# Side-chain changes in a minibinder against invasion protein IalB

The starting design is a 64-residue minibinder with three helices, modelled against the invasion protein IalB from Roseomonas. All structures are computed, and the verdict on whether a change strengthens, weakens or maintains binding likewise comes from calculation rather than measurement.

Target sequence: MSGERSSRWRIAAVLLSCVPALLAPGGKAAADTAWTRRAGAWSVSLYLGERGDAWCGWTTMWTDATGGLGRSLSLQMRGAEAILFLFLEGAGTNALSPRSELALSIDGLREVALADLVRSLPNGFLMARGVLAADAGERVRLVARLAAASSIELTMPGGGTWPIPATGLAQTAPALGRCLAEMEAPGPPR

Starting binder sequence: DDDRLKALLDGLLDITDSEFRNFVEEHLINWVEKHGSEKGRELLEAYRRRKRRRDDDDDDDDDE

A model of the two together, with the target as the first chain:
Amino acid sequence: MSGERSSRWRIAAVLLSCVPALLAPGGKAAADTAWTRRAGAWSVSLYLGERGDAWCGWTTMWTDATGGLGRSLSLQMRGAEAILFLFLEGAGTNALSPRSELALSIDGLREVALADLVRSLPNGFLMARGVLAADAGERVRLVARLAAASSIELTMPGGGTWPIPATGLAQTAPALGRCLAEMEAPGPPR
Amino acid sequence: DDDRLKALLDGLLDITDSEFRNFVEEHLINWVEKHGSEKGRELLEAYRRRKRRRDDDDDDDDDE
């Protein structure tokens, strides 16, 4: 695999901020990240793939124990879809398997994704994903609900209920709108 | 936590879905930058070298 195309897409976020430890300027948190905007517990990133494709991530990371590596949830948006990605400390090897329900309750209303990839990792970590919005209409509605959300919970078979931070969703939603527009804009291959 | 970080990083090298791997990498990078030890930063740097070396081995005949 040629690494040069990946290097060519490495965009250092142009942040002249003198706040060094407080912000991770749209740097190299993930390969080929074009920019990141953060507010509260959430962030929006535009990612650039090796084939010149682009996608958006709306991501939160949290901990409930000071000694842990934590948890994250991301909605990865490519094409017309929104795919729920989970990385969860403490989820273990509970009865989660492909086709298990990943339920995101947003202000009491459930959105369900069927897991289509599940990986158990050492020390009680779980990686899982599933499609939460399968088309543009579903995605617009999902984004609007999240942007207005006060309470979010994740529920999985055998895994209990996980409160998800909601602070920053409203504030990052405009950046997500810009990211989706940039992701969908026609342009020469990069 | 350093041992757990290493085990996770080693496991990521085996993940073939790049978007999924990228998502978890981003989490661990942010964790190390915010909460990690000097050992955690060393582990992350070593992971990046192993990932880069693996990618370079796959690209060693660069289309010639």

The binder's second helix lies across the target's strands. Its Phe20, Phe23 and Val24 cover a hydrophobic patch formed by target Phe85, Phe87 and Met127, while its His27 hydrogen-bonds to Ser72 and the backbone of Leu69. From the first helix, Arg4, Ala7 and Leu8 meet the target between Leu121 and Phe125. Each design below is made from, and compared with, the best so far, called the template. Changed residues always belong to the binder.

1. With phenylalanine 23 changed to tyrosine and aspartate 55 to tryptophan, binding is expected to decrease relative to the template. Phe23 nestles among target Ser72, Ser74, Phe85 and Phe87. Tyrosine adds hydrogen bonds to Ser72 and nearby backbone, but the binder shifts, and position 55, in the third helix, makes no lasting contact either way. The hydroxyl may be awkward to bury here, although the two changes cannot be separated.

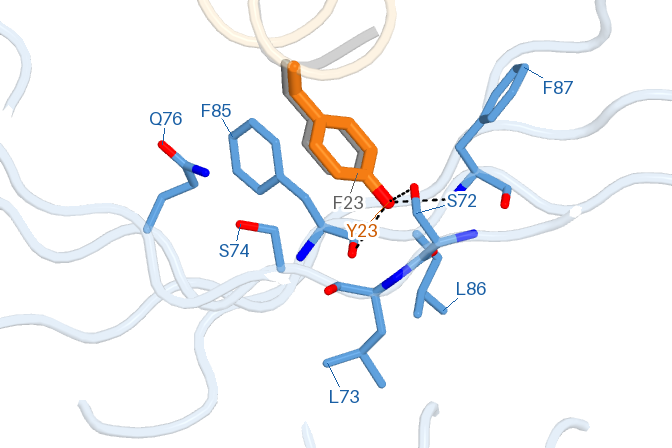
Phenylalanine 23 to tyrosine near target Ser72, Phe85 and Phe87, with the old side chain gray, the new one orange and target residues blue. Throughout, dashed lines are the polar contacts of just the one model drawn; only those that persist from model to model count as bonds in the text.

2. With asparagine 30 changed to valine, the binder is predicted to hold the target just as firmly. Both side chains rest against target Met61 from the second helix, so the amide appears dispensable. The template is unchanged.

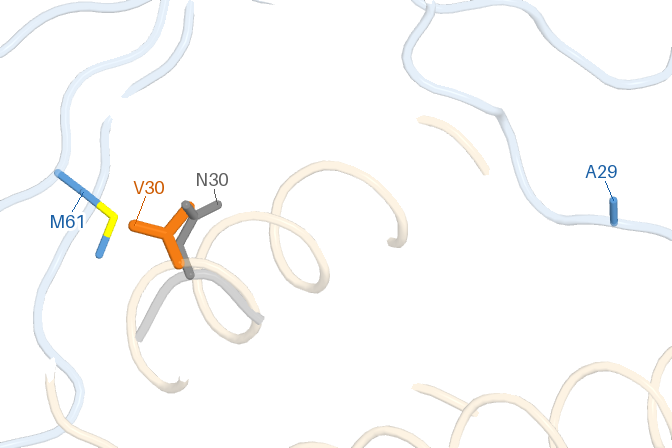
Asparagine 30 to valine beside target Ala29 and Met61.

3. The design bearing aspartate 58 to phenylalanine is modelled to stick about as well as the template. Neither residue at this third-helix position keeps a contact with the target, so the ring presumably finds nothing to bury itself against.

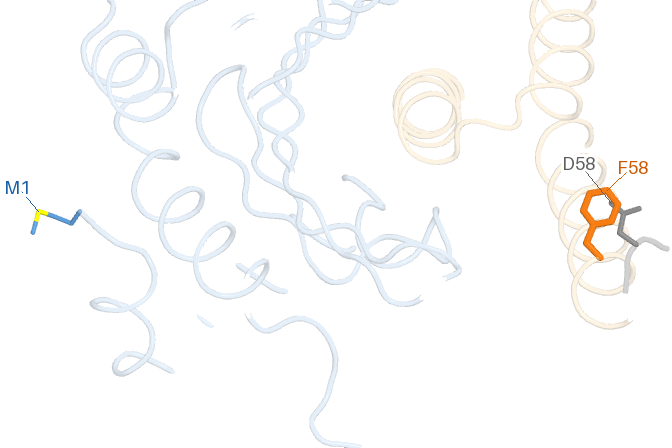
Aspartate 58 to phenylalanine, shown with target Met1.

4. Once leucine 8 is changed to tyrosine and arginine 48 to methionine, predicted binding falls. Leu8 lies against target Phe87, Leu121 and Phe125, whereas tyrosine trades Leu121 for Leu69. The binder moves, with Arg4 losing target Asn123 and Ala7 losing Pro122. In the third helix, Met48 reaches target Leu23, where arginine only grazed Lys28. A disturbed first helix is a plausible cause, and neither change is kept.

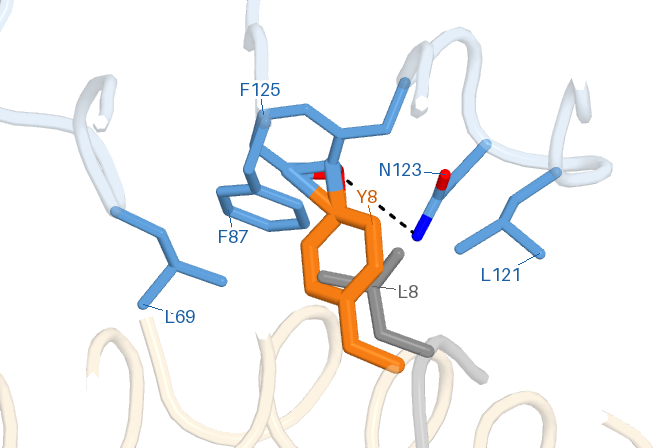
Leucine 8 to tyrosine among target Leu69, Phe87, Leu121 and Phe125.

5. With alanine 7 changed to aspartate and glutamate 19 to glutamine, the binder is computed to hold the target more firmly. Asp7 keeps the contact with target Pro122 and adds a hydrogen bond to Asn123. Gln19, in the second helix, stays against Trp55 and Phe85 but gives up glutamate's salt bridge to Arg78. The binder resettles, bringing its Trp31 onto target Met61. Either the new hydrogen bond or a neutral group beside the aromatic rings could be responsible. Both changes enter the template.

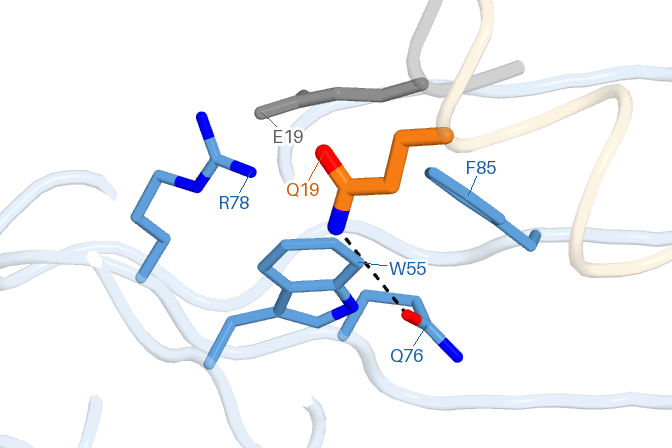
Glutamate 19 to glutamine beside target Trp55, Arg78 and Phe85.

6. The design bearing aspartate 63 to alanine is expected to bind as well as the template. This position at the end of the binder has no stable partner in either form. A shift in pose brings binder Ile15 to target Arg119 and takes Trp31 off Met61, with no evident net effect.

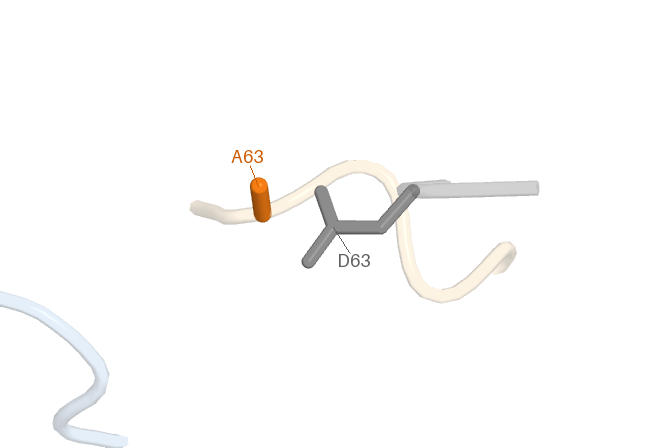
Aspartate 63 to alanine, with the old binder laid onto the new pose and no target residue near enough to draw.

7. When glutamate 45 becomes glutamine, predicted binding stays level. Neither side chain engages the target persistently from this part of the third helix, which probably explains why the charge makes little difference.

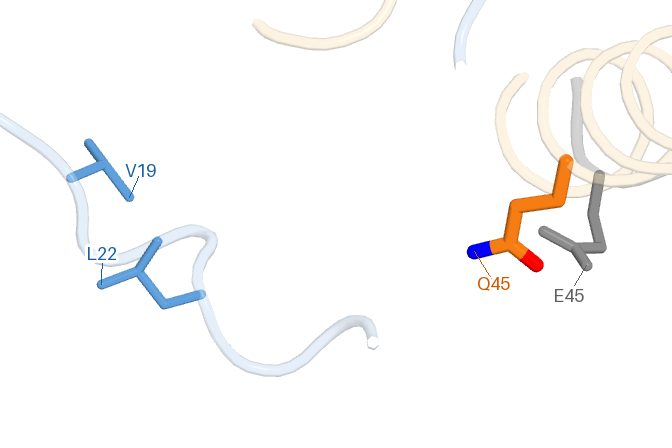
Glutamate 45 to glutamine, shown with target Val19 and Leu22.

8. With glutamate 33 changed to glutamine, the modelled hold on the target is just as firm. Although it belongs to the second helix, this residue has no regular target partner before or after. The template remains design 5.

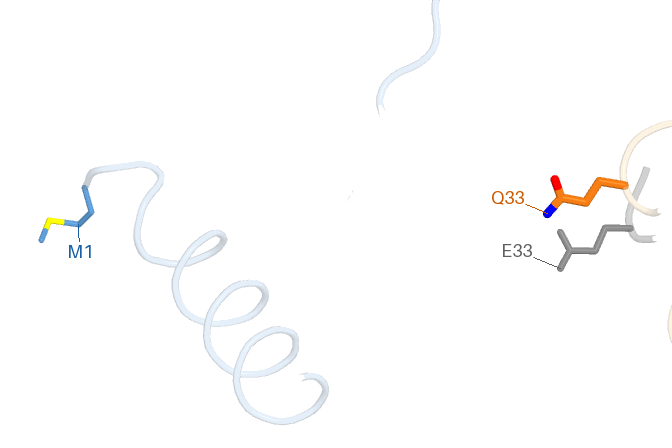
Glutamate 33 to glutamine, shown with target Met1.

9. The design bearing phenylalanine 20 to glutamate is predicted to stick better than the template. Phenylalanine touches target Phe85, Leu117, Met127 and Ala128. Glutamate retains Leu117 and Met127 and forms salt bridges with Arg119 and Arg129, the latter previously paired with binder Asp17. As the pose adjusts, binder Ile15 meets Arg119, Arg4 gains a contact with Phe125, and Gln19 hydrogen-bonds to Arg78. A site flanked by arginines seems to suit a side chain with a nonpolar stem and an acidic tip. This design becomes the template.

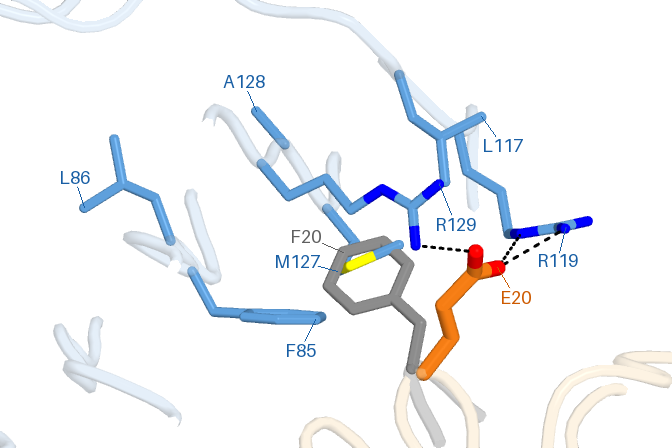
Phenylalanine 20 to glutamate among target Leu117, Arg119, Met127 and Arg129.

10. Once arginine 53 is changed to alanine, binding is expected to remain level. Neither the long basic side chain nor the methyl group maintains a target contact from the third helix, so little seems to be at stake.

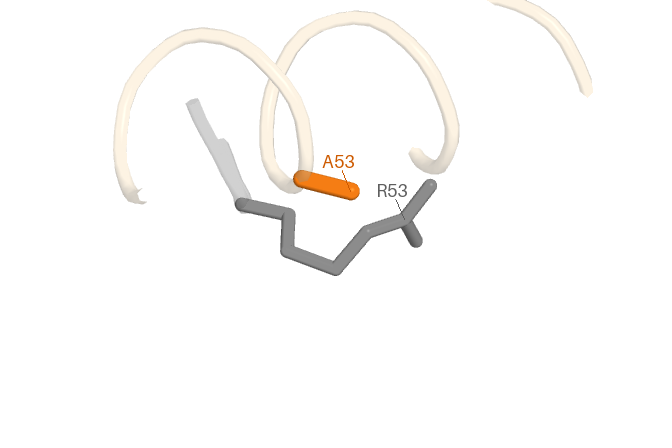
Arginine 53 to alanine, with no target residue near enough to draw.

11. With glutamate 20 changed to tryptophan, the binder is computed to hold the target less firmly. The ring spreads over target Phe85, Leu117, Arg119, Met127 and Ala128, but glutamate's salt bridges disappear. Binder Asp17 recovers Arg129 and Leu28 reaches Phe87, while Ile15, Phe23 and Val24 lose Arg119, Met127 and Leu121, respectively. Since both aromatic residues fare worse than glutamate, charge pairing appears to matter more here than hydrophobic coverage. Glu20 stays.

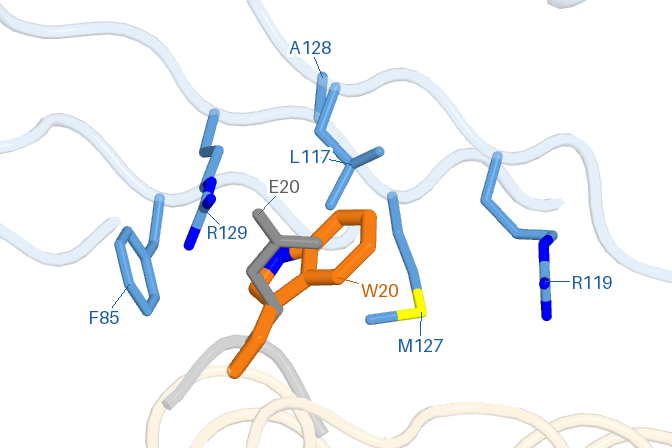
Glutamate 20 to tryptophan near target Phe85, Arg119 and Arg129, with the old binder laid onto the new pose.

12. The design bearing asparagine 30 to arginine and aspartate 55 to arginine is modelled to bind as well as the template. Arg30 keeps target Met61 and hydrogen-bonds to Ser43, but approaches the similarly charged Arg38, and these effects may cancel. Position 55 again has no lasting partner. Neither change is retained.

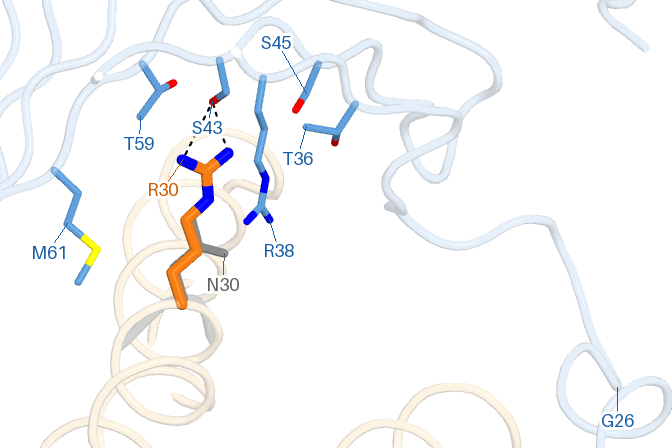
Asparagine 30 to arginine near target Arg38, Ser43 and Met61.

13. When leucine 8 becomes alanine and arginine 48 becomes glutamine, binding is expected to decrease. Alanine still touches target Phe125 but no longer reaches Leu121, and binder Arg4 loses Asn123. Gln48 lacks even arginine's faint contact with Lys28. The echo of design 4 suggests that leucine fits this site particularly well, although both designs also replace Arg48. The template is unchanged.

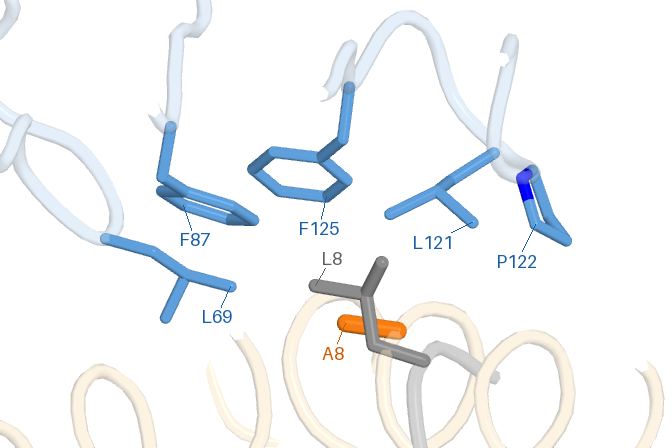
Leucine 8 to alanine near target Phe87, Leu121 and Phe125.

14. With asparagine 22 changed to leucine and aspartate 56 to alanine, the binder is predicted to hold the target more firmly. Asn22, in the second helix, lies against target Tyr47 and Trp55. Leucine keeps both and extends to Ala31 and Asp32, while position 56 has no enduring contact in either form. Binder Asp55 now touches Ala30, though Glu25 comes close to the like charge of Asp32. A nonpolar side chain against the aromatic pair is an appealing explanation, but its share is not isolated. Both changes are carried forward.

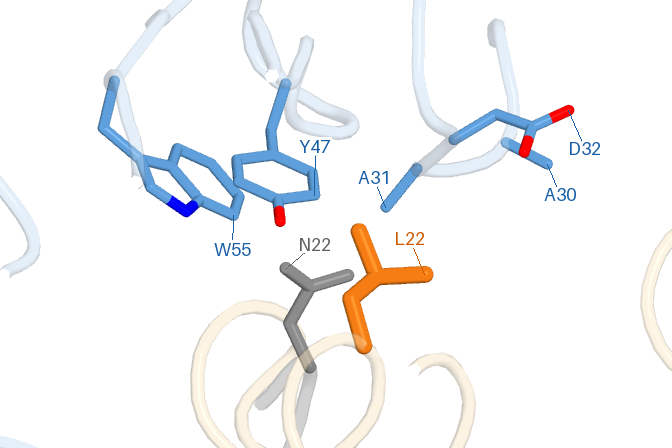
Asparagine 22 to leucine among target Ala31, Asp32, Tyr47 and Trp55.

15. The design bearing arginine 4 to lysine is expected to stick as well as the template. Lysine preserves the contacts with target Asn123 and Phe125 and adds a salt bridge to Glu89. The contacts do not explain why this brings no gain.

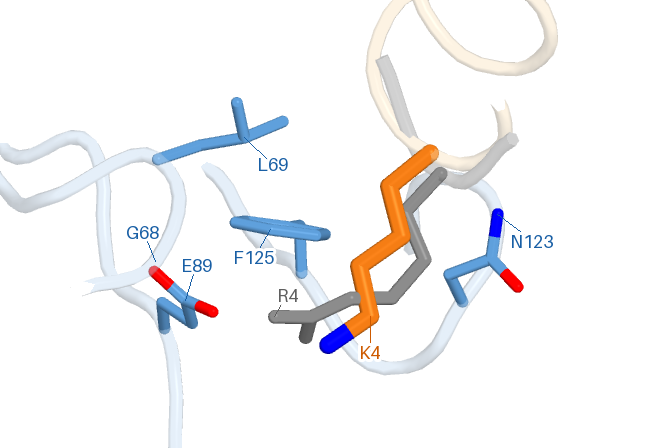
Arginine 4 to lysine beside target Glu89, Asn123 and Phe125.

16. Once arginine 4 is changed to glutamate and glutamate 26 to aspartate, predicted binding stays level. Glu4 keeps target Asn123 and Phe125 and adds Leu69, while Asp26 preserves the hydrogen bond to Tyr47 and also leans against it. Binder Phe23 loses Ser72, but Leu8 gains Pro122, Lys51 hydrogen-bonds to the backbone of Ala31, and Asp59 meets Lys28. Position 4 thus seems to depend more on its aliphatic stem than its charge. The template stands.

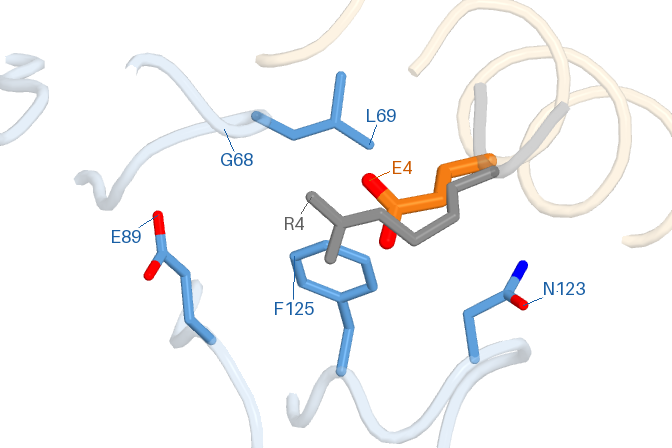
Arginine 4 to glutamate near target Leu69, Glu89, Asn123 and Phe125.

17. With leucine 8 changed to isoleucine and glutamine 19 to tryptophan, the binder is computed to hold the target far less firmly. Isoleucine keeps target Phe125 but exchanges Leu121 for Phe87. Tryptophan retains Trp55 and Phe85 and spreads onto Gln76, Arg78 and Ile83, hydrogen-bonding to Gln76 instead of Arg78. Binder Phe23 loses Ser72, and Asp59 gains Lys28. Altered branching at position 8 or excess bulk at 19 may be responsible, but the contacts do not account for so large a drop. Both changes are discarded.

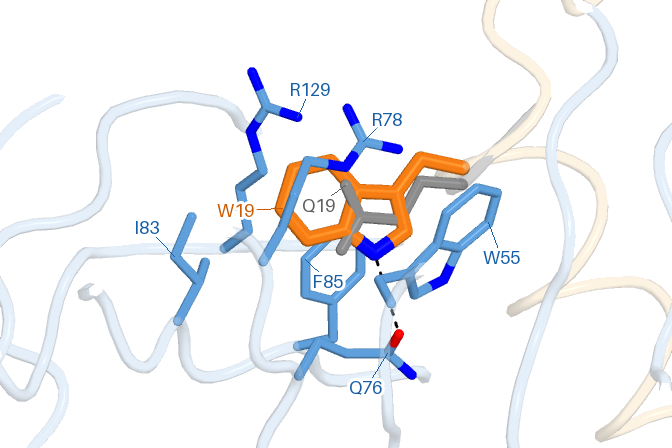
Glutamine 19 to tryptophan among target Trp55, Gln76, Arg78, Ile83 and Phe85.

The best design overall is design 14, which carries Asp7, Gln19, Glu20, Leu22 and Ala56. It is predicted to bind far better than the starting design, and its interface is modelled with confidence.

Final binder sequence: DDDRLKDLLDGLLDITDSQERLFVEEHLINWVEKHGSEKGRELLEAYRRRKRRRDADDDDDDDE

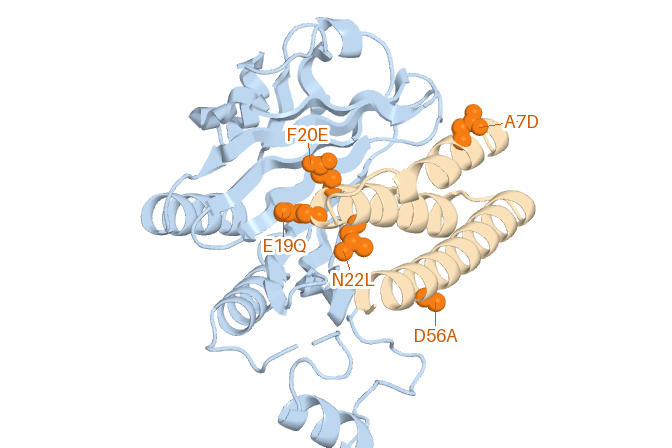
The final complex, with the target pale blue, the binder pale orange and side chains that differ from the start as orange spheres.

Against this target, the predictions favor a helix laid across the strands, with binder Phe23 and Val24 on the patch around target Phe87 and Met127, and His27 bonded to Ser72. The clearest preference is for an acidic side chain at position 20, between target Arg119 and Arg129. Changes made in pairs also support leucine at 22 against Tyr47 and Trp55, glutamine at 19 beside Arg78, and aspartate at 7 next to Asn123. Position 8 appears best served by leucine, since every replacement loses Leu121. Positions 4 and 30 accept varied side chains, and changes confined to the third helix leave predicted binding much the same. The predictions argue against aromatic residues at 20 and, less certainly, against tyrosine at 23 and tryptophan at 19, even where these add contacts.